Scientist: The target is a DUF5069 domain-containing protein from Verrucomicrobiota: MSTTKQFPCEPRTPVGGLLYFGRMLDKIRKHARGELRDEYLPNMGKGMDSRLCNFLHVDYAVLKDFTLAGSSDEQVFEWCAQQGRRLNADDVIIWNDFVSKRGWNDQATPVLEKQKAESGVGHRADLRTFFEFWDVDEGRKP

The starting binder is a 66-residue minibinder: SLEEILAILEEMIAILKAEGAQENLEIIGHLLQAALLVRKAIKARNGEEDEEETDEEMIKNHRKRK

Predicted complex (target, then binder):
């Protein structure tokens, strides 16, 4: 088992058309292997994880257990559609617009600004969403 | 009891994983969902409530977290 701690994967690659879904599953798998950076552990199943599970009408802990049973991203997505609510095309658009803009002029803005300050980038006015903040904080962008 | 039923469900899941998790994923998924319903029934019987952290509570938490 690797002792190197990793960031979660980037959030924009879709699974079942959904942004963030693959990042949530990646956190679950990396954490189970002891490979997820410690700062991501307290929010597992909270924040965006909770929002997505609530949107899909699935329980995070059950989704986590199903993921760790060896399920692929697409198998977990199909499980969500079968056990929760199957999303139509407008649902996917609504989720993707919501999650990609999270932190900008919404109720999560204070959380984003707190995290930016803790990472030494509180002065960066160009980082308006969690997705933009993560790009910088996780080393994908300067 | 519901606790006995939960224990049986968890044992069935463990057996199916050991026999071949990929071949049994559909059954495992249904059993995981059934176990959830049993856990909720136990909580309701005991008068327990779920706890969820709000955005406001996340702001107030001083521990660094992402």
């Amino acid at each position: 088992m690797s002792t190197t701690k990793q960031f979660p994967c980037e959030p924009r690659t879709p699974v079942g058309g959904l942004l963030y879904f693959g990042r949530m599953l990646d956190k679950i798998r990396k954490h189970a292997r002891g490979e997820l950076r410690d700062e991501y552990l307290p929010n597992m199943g909270k924040g965006m994880d909770s929002r997505l599970c609530n949107f899909l009408h699935v329980d995070y802990a059950v989704l986590k257990d199903f993921t760790l049973a060896g399920s692929s991203d697409e198998q977990v997505f199909e499980w969500c559609a079968q056990q929760g609510r199957r999303l139509n095309a407008d649902d996917v658009i609504i989720w993707n617009d919501f999650v990609s803009k999270r932190g900008w002029n919404d109720q999560a803005t204070p959380v984003l600004e707190k995290q930016k300050a803790e990472s030494g980038v509180g002065h960066r006015a160009d980082l308006r969403t969690f997705f933009e903040f993560w790009d910088v904080d996780e080393g994908r962008k300067p | 009891s519901l606790e006995e039923i939960l224990a049986i469900l968890e044992e069935m899941i463990a057996i199916l994983k050991a026999e071949g998790a990929q071949e049994n994923l559909e059954i495992i998924g249904h059993l995981l969902q059934a176990a959830l319903l049993v856990r909720k029934a136990i909580k309701a019987r005991n008068g327990e409530e779920d706890e969820e952290e709000t955005d406001e509570e996340m702001i107030k938490n001083h521990r660094k977290r992402k």

Where does it sit?

Colleague: Its second helix lies against target V62, D65, F66 and Q83. Its third helix and tail run past target K46, R51, R102 and V111. All structures and outcomes here are computed, and none is measured. Each mutant is compared with the reference, the best design so far.

Scientist: How does H62->E, in the third helix, change predicted affinity?

Colleague: It rises, and this becomes the reference. Histidine only grazes target K114. With the binder in a shifted pose, glutamate packs against target G47 and M48 and forms salt bridges with R51 and R102. A carboxylate plausibly suits this positive pocket.

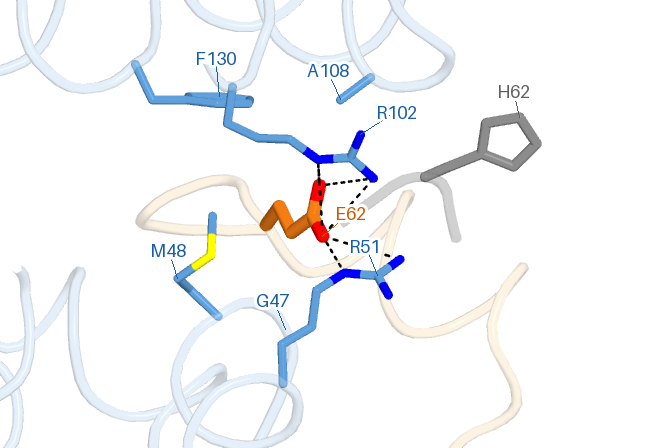
H62->E among target G47, M48, R51 and R102, with the old side chain gray, the new one orange and target residues blue. Dashes in these pictures mark polar contacts in a single prediction; only those that persist from model to model count as bonds in the text.

Scientist: Would H30->Y/M58->H/N61->E be preferred over the reference?

Colleague: No, the reference is predicted to bind better. Binder Y30 touches target Q83 without the former hydrogen bond. Binder H58 trades packing on target S50 for a hydrogen bond to N54, and binder E61 leaves target K46 for Q115. No single replacement can be blamed.

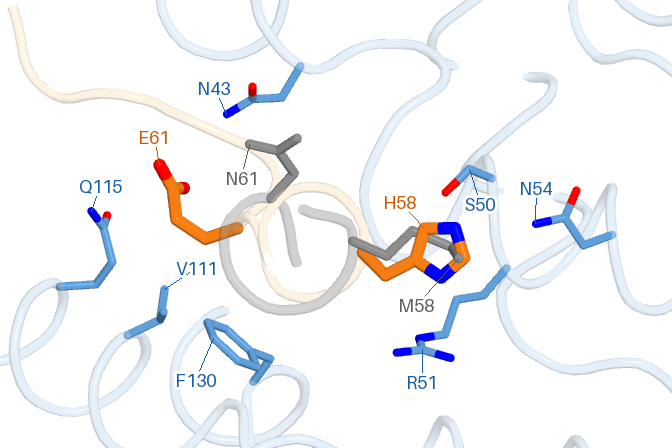
N61->E and M58->H near target N43, R51, N54 and Q115.

Scientist: Is E62->W a stronger binder or a weaker one?

Colleague: A weaker one, by prediction. Tryptophan adds packing on target A108, V111 and F130 but forfeits the salt bridges to R51 and R102. Extra hydrophobic contact apparently cannot make up for the charge.

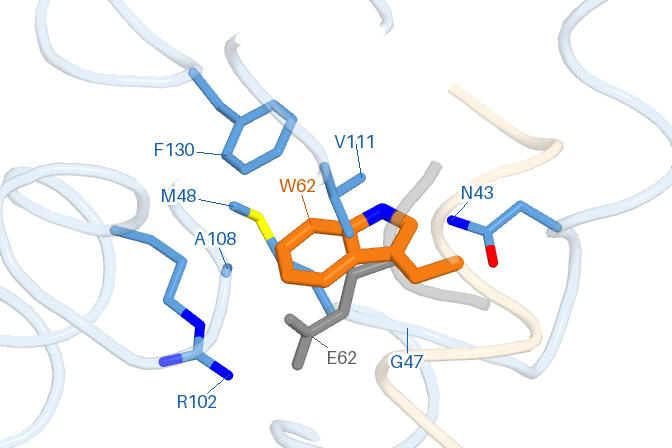
E62->W among target M48, R102, V111 and F130.

Scientist: What does K66->N do at the binder's C-terminus?

Colleague: Predicted affinity rises, so we keep it. Lysine has no stable contact in the reference. Asparagine hydrogen-bonds to the backbone of target K46 and M48 and rests on W134, while its own backbone bonds to target Y20, R23 and K27. A short, neutral amide probably settles among these basic residues more easily than lysine.

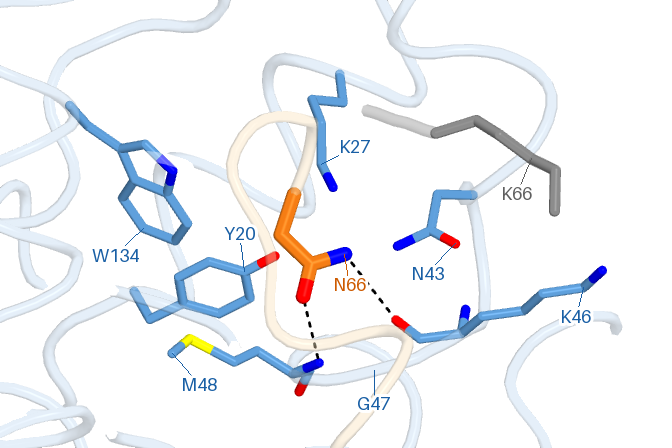
K66->N near target Y20, K27, K46, M48 and W134.

Scientist: Would R63->A, in the third helix, be preferred?

Colleague: No, neither is predicted to bind better, so the reference stays. Arginine lies on target Q115, its backbone bonded to W134. Alanine lies on target V111, its backbone bonded to Q115. The long side chain seems dispensable.

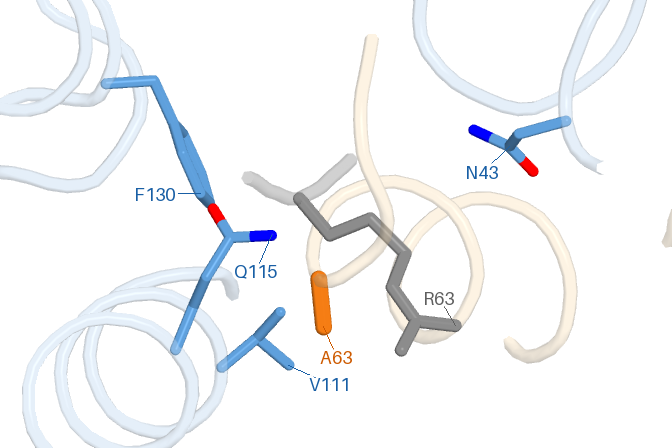
R63->A beside target V111 and Q115.

Scientist: Is A14->S stronger or weaker?

Colleague: Neither; predicted binding is equivalent, and we leave it out. This first-helix position makes no lasting target contact with either side chain.

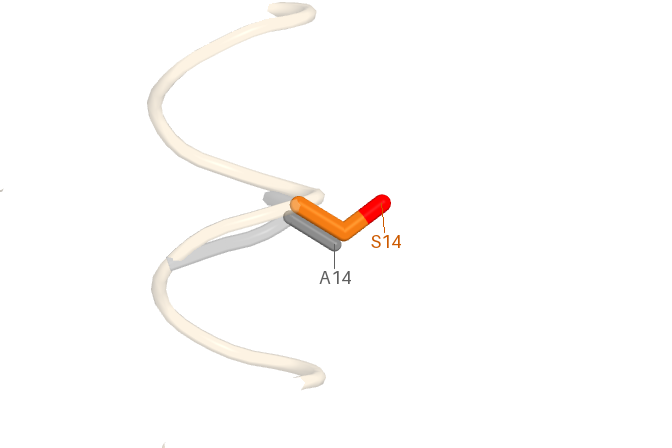
A14->S, with no target residue close enough to draw.

Scientist: What happens with E53->R, in the loop before the third helix?

Colleague: Predicted affinity falls sharply. Glutamate packs on target K46 and hydrogen-bonds to S50 and the G47 backbone, whereas arginine merely brushes S50. A bulky positive group may be unwelcome so near target K46.

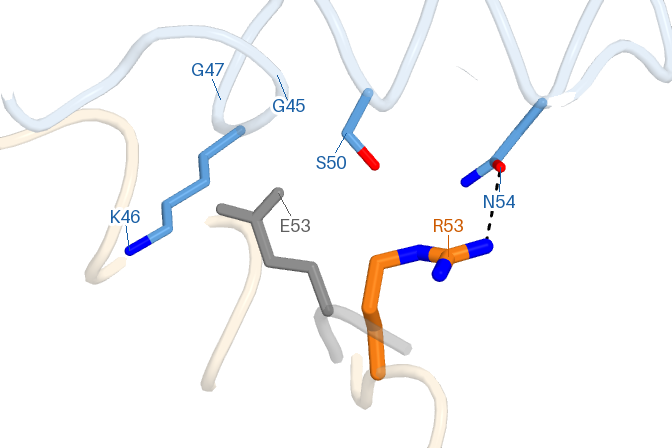
E53->R near target K46, G47 and S50.

Scientist: Would N61->P/E62->Q be preferred?

Colleague: No, the reference is predicted to bind far better. The pose shifts, binder P61 loses the contacts with target N43 and K46, and binder Q62 leaves the arginine pocket. Proline may distort the helix while glutamine removes the charge, but their effects are not separated here.

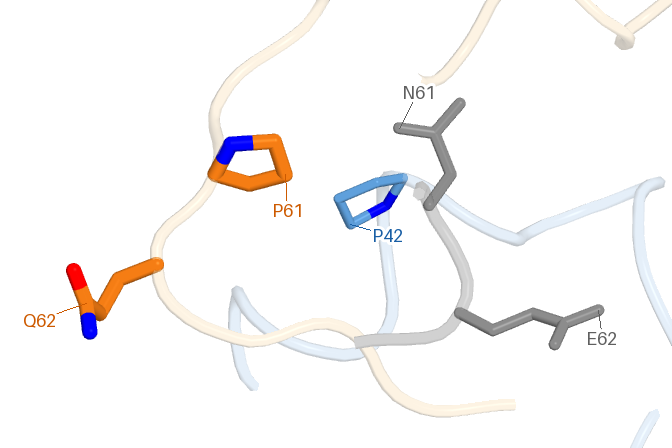
N61->P and E62->Q with target P42.

Scientist: Is I59->W stronger or weaker?

Colleague: Weaker, in the model. In the third helix, isoleucine packs on target Q107 and A108; tryptophan keeps only Q107. Binder M58, N61 and E62 also lose packing, suggesting that the large ring unseats its neighbors.

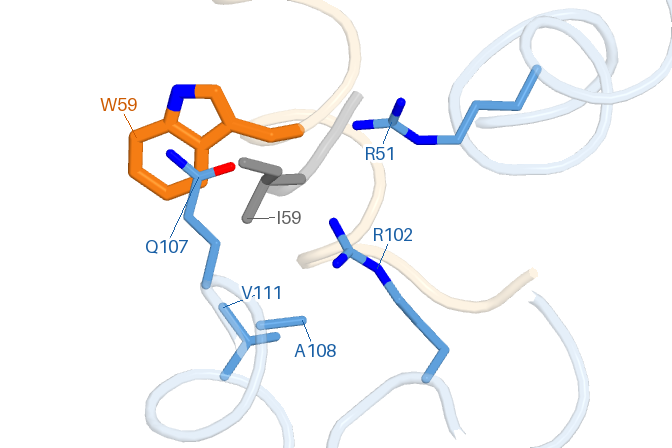
I59->W near target Q107, A108 and V111.

Scientist: How does D55->E/K60->E/R63->A affect predicted affinity?

Colleague: It rises, and all three are carried forward. Binder E55 retains the salt bridge to target R51, E60 gives up lysine's slight touch on target V111, and A63 rests on V111. Binder M58 and I59 gain packing on target G47 and V111, respectively. R63->A alone makes no clear difference, so the gain may come from the glutamates or the combination. More negative charge could suit this basic region.

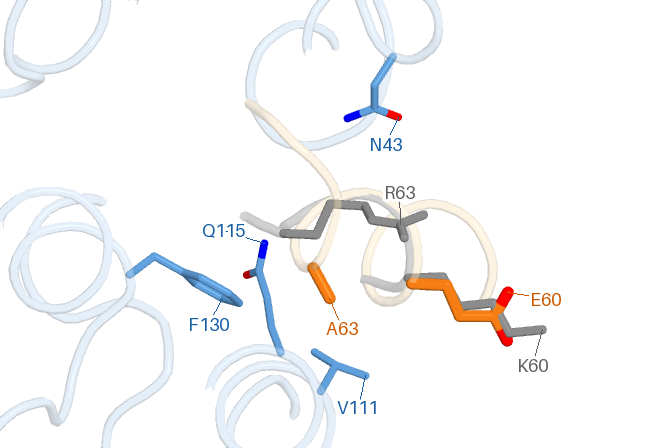
R63->A and K60->E near target V111 and Q115.

Scientist: Would Q33->F, in the second helix, be preferred?

Colleague: No, the predictions favor the reference. Both side chains pack on target Q83, so the ring finds no new partner. Binder E62 loses packing on target R102, but the local contacts don't explain the decline.

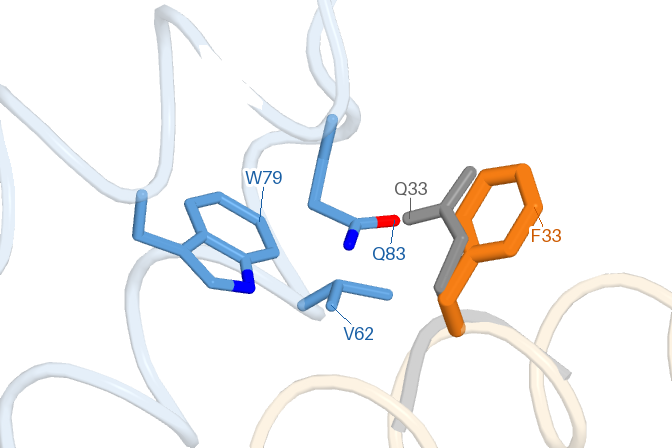
Q33->F near target V62, W79 and Q83.

Scientist: Is E62->Q on its own stronger or weaker?

Colleague: Weaker, as predicted affinity goes. Glutamine touches target V111 and F130 but loses the salt bridges to R51 and R102 and the packing on G47 and M48. It is about glutamate's size, which points to charge as important.

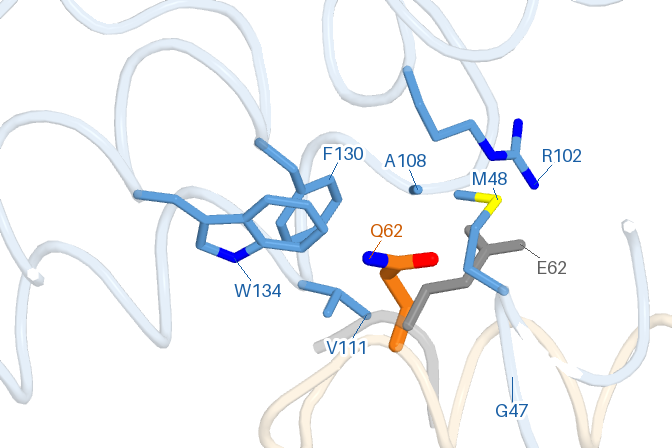
E62->Q among target G47, R102, V111 and F130.

Scientist: And what does E62->D do?

Colleague: Predicted affinity falls. Aspartate keeps the salt bridges to target R51 and R102 but loses glutamate's packing, including on G47, M48 and F130. Being a methylene shorter seems to matter, so the pocket appears to need reach as well as charge.

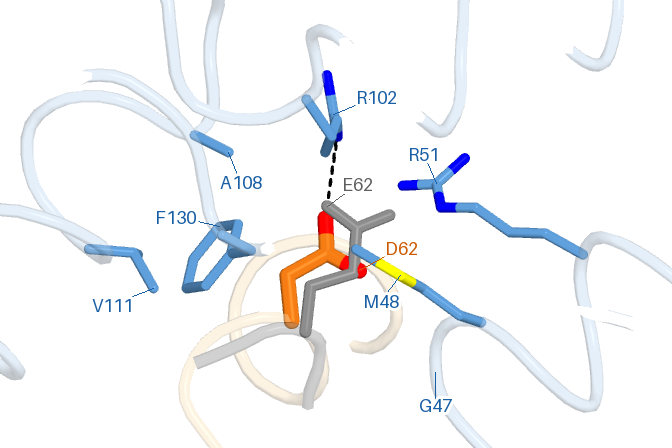
E62->D among target G47, M48, R51 and R102.

Scientist: Would E53->T be preferred?

Colleague: No, neither is predicted to bind better, and glutamate stays. Threonine gives up the contacts with target K46, G47 and S50 at no clear cost. Arginine's penalty here therefore more likely reflects its charge or bulk than the missing hydrogen bonds.

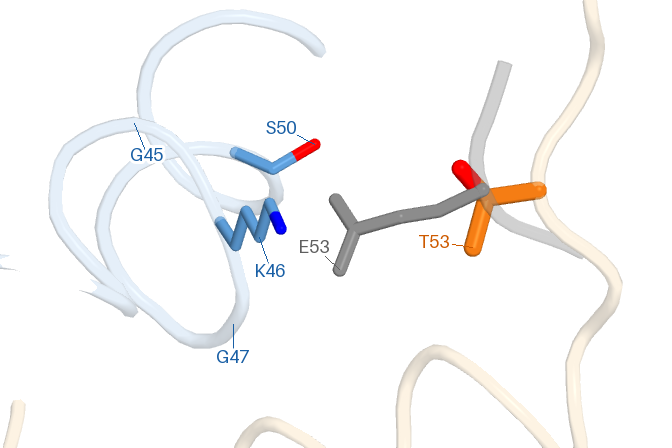
E53->T near target K46, G47 and S50.

Scientist: Is L25->F/L32->F/E55->L stronger or weaker?

Colleague: Much weaker, by prediction. In the second helix, F25 swaps target S71 for Q75, and F32 adds target V62 and A69 to its contacts with D65 and F66. Binder L55 touches target R51 but cannot form the salt bridge. Lost charge or crowding by the rings could each be responsible.

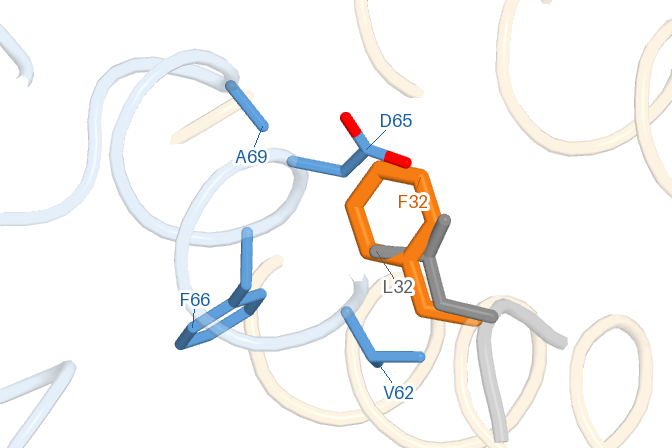
L32->F against target V62, D65, F66 and A69.

Scientist: How does predicted affinity respond to Q22->Y/E53->T?

Colleague: It falls steeply. In the second helix, glutamine hydrogen-bonds to target Q75 and the G70 backbone, while tyrosine only skims A69 and G70. Binder T53 again makes no stable contact. Since E53->T alone is about neutral, the tyrosine is the likely cause.

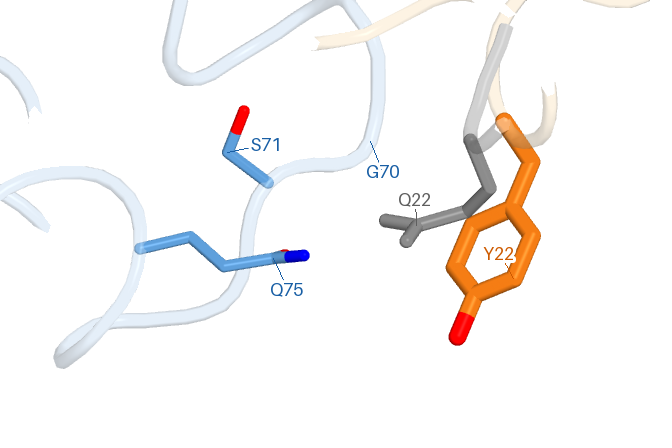
Q22->Y near target G70, S71 and Q75.

Scientist: Would G29->W be preferred?

Colleague: No, the reference is predicted to bind far better. This second-helix glycine lightly touches target F66 and W79. Tryptophan packs on them and on Q82, but binder H30 and Q33 lose hold of target Q83. The ring probably wedges the helix away.

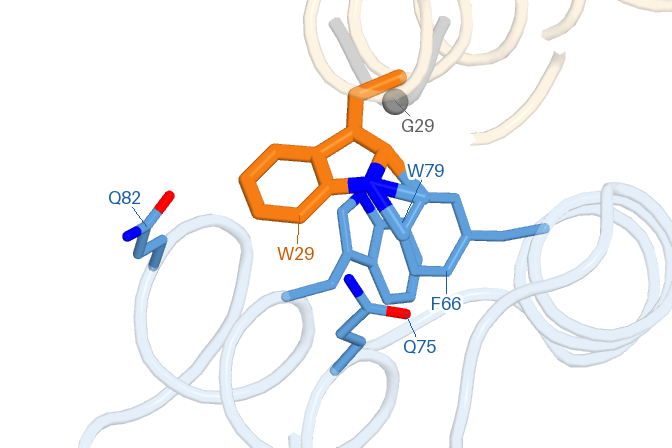
G29->W against target F66, W79 and Q82.

Scientist: Is H30->S/L36->Y stronger or weaker?

Colleague: Stronger, in the model, and it becomes the reference. Binder S30 gives up histidine's hydrogen bond to target Q83 and only grazes W79 and Q83. Binder Y36 packs on target D59 and V62, as leucine does. Serine may ease crowding, or tyrosine may cover more surface, but the contacts don't settle which helps.

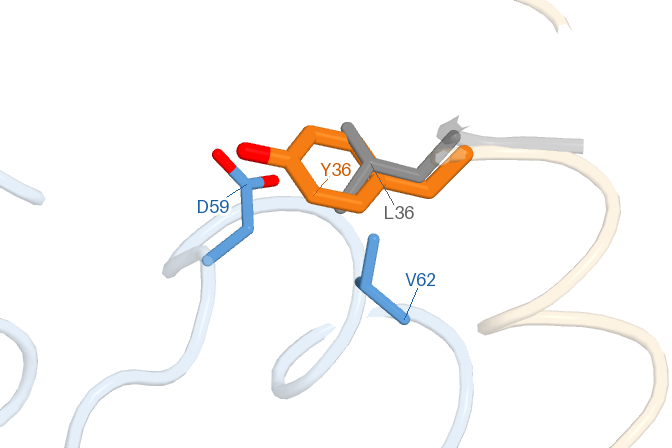
L36->Y beside target D59 and V62.

Scientist: What does Q22->P/E62->D/A63->S do to predicted affinity?

Colleague: It falls. Binder P22 loses the hydrogen bond to the target G70 backbone. Binder D62 keeps its salt bridges and touches target F130, but loses packing on G47 and M48. Binder S63 matches alanine's contacts. E62->D is unfavorable alone in an earlier reference, so it probably contributes, and the proline may too.

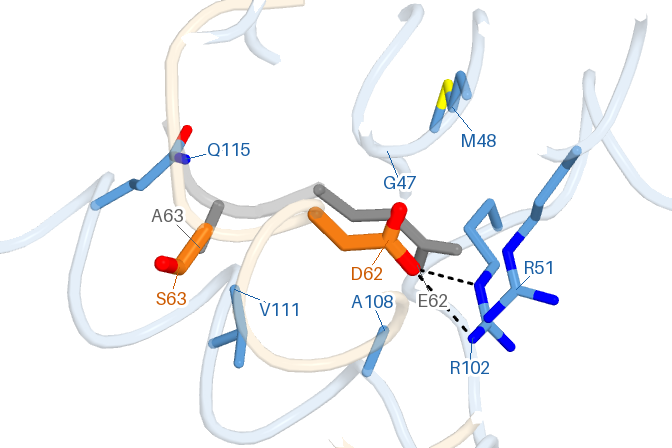
E62->D and A63->S near target R51, R102, V111 and Q115.

Scientist: Which design is best overall?

Colleague: The one carrying H30->S/L36->Y/D55->E/K60->E/H62->E/R63->A/K66->N. It has a confidently modelled interface and is predicted to bind far better than the start.

Its sequence is: SLEEILAILEEMIAILKAEGAQENLEIIGSLLQAAYLVRKAIKARNGEEDEEETEEEMIENEAKRN

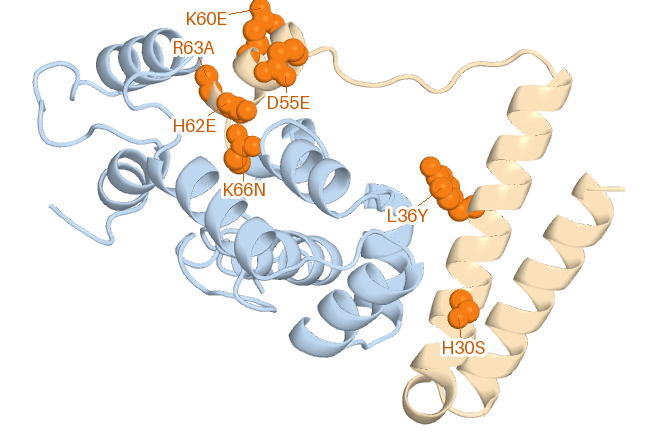
The final complex, target pale blue and binder pale orange, with side chains that differ from the start as orange spheres.

Scientist: So what does this target want from a binder?

Colleague: The predictions favor glutamate at binder position 62, with the charge to pair with target R51 and R102 and the length to pack on G47 and M48. They also favor asparagine over lysine at binder position 66, where it bonds to the target backbone. Around these, the best design has an acid at 55 facing target R51, isoleucine at 59 on target A108 and V111, and a small residue at 63.

In the second helix, the predictions support glutamine at 22 reaching target G70 and glycine at 29 leaving room for target F66 and W79. Leucines at 25 and 32 cover target F66, and serine at 30 with tyrosine at 36 is favored as a pair.

They disfavor arginine at binder position 53, a shorter or uncharged side chain at 62, and aromatic rings at 29, 33, 59 and probably 22. Matching charge and fit appears to count for more than adding bulk.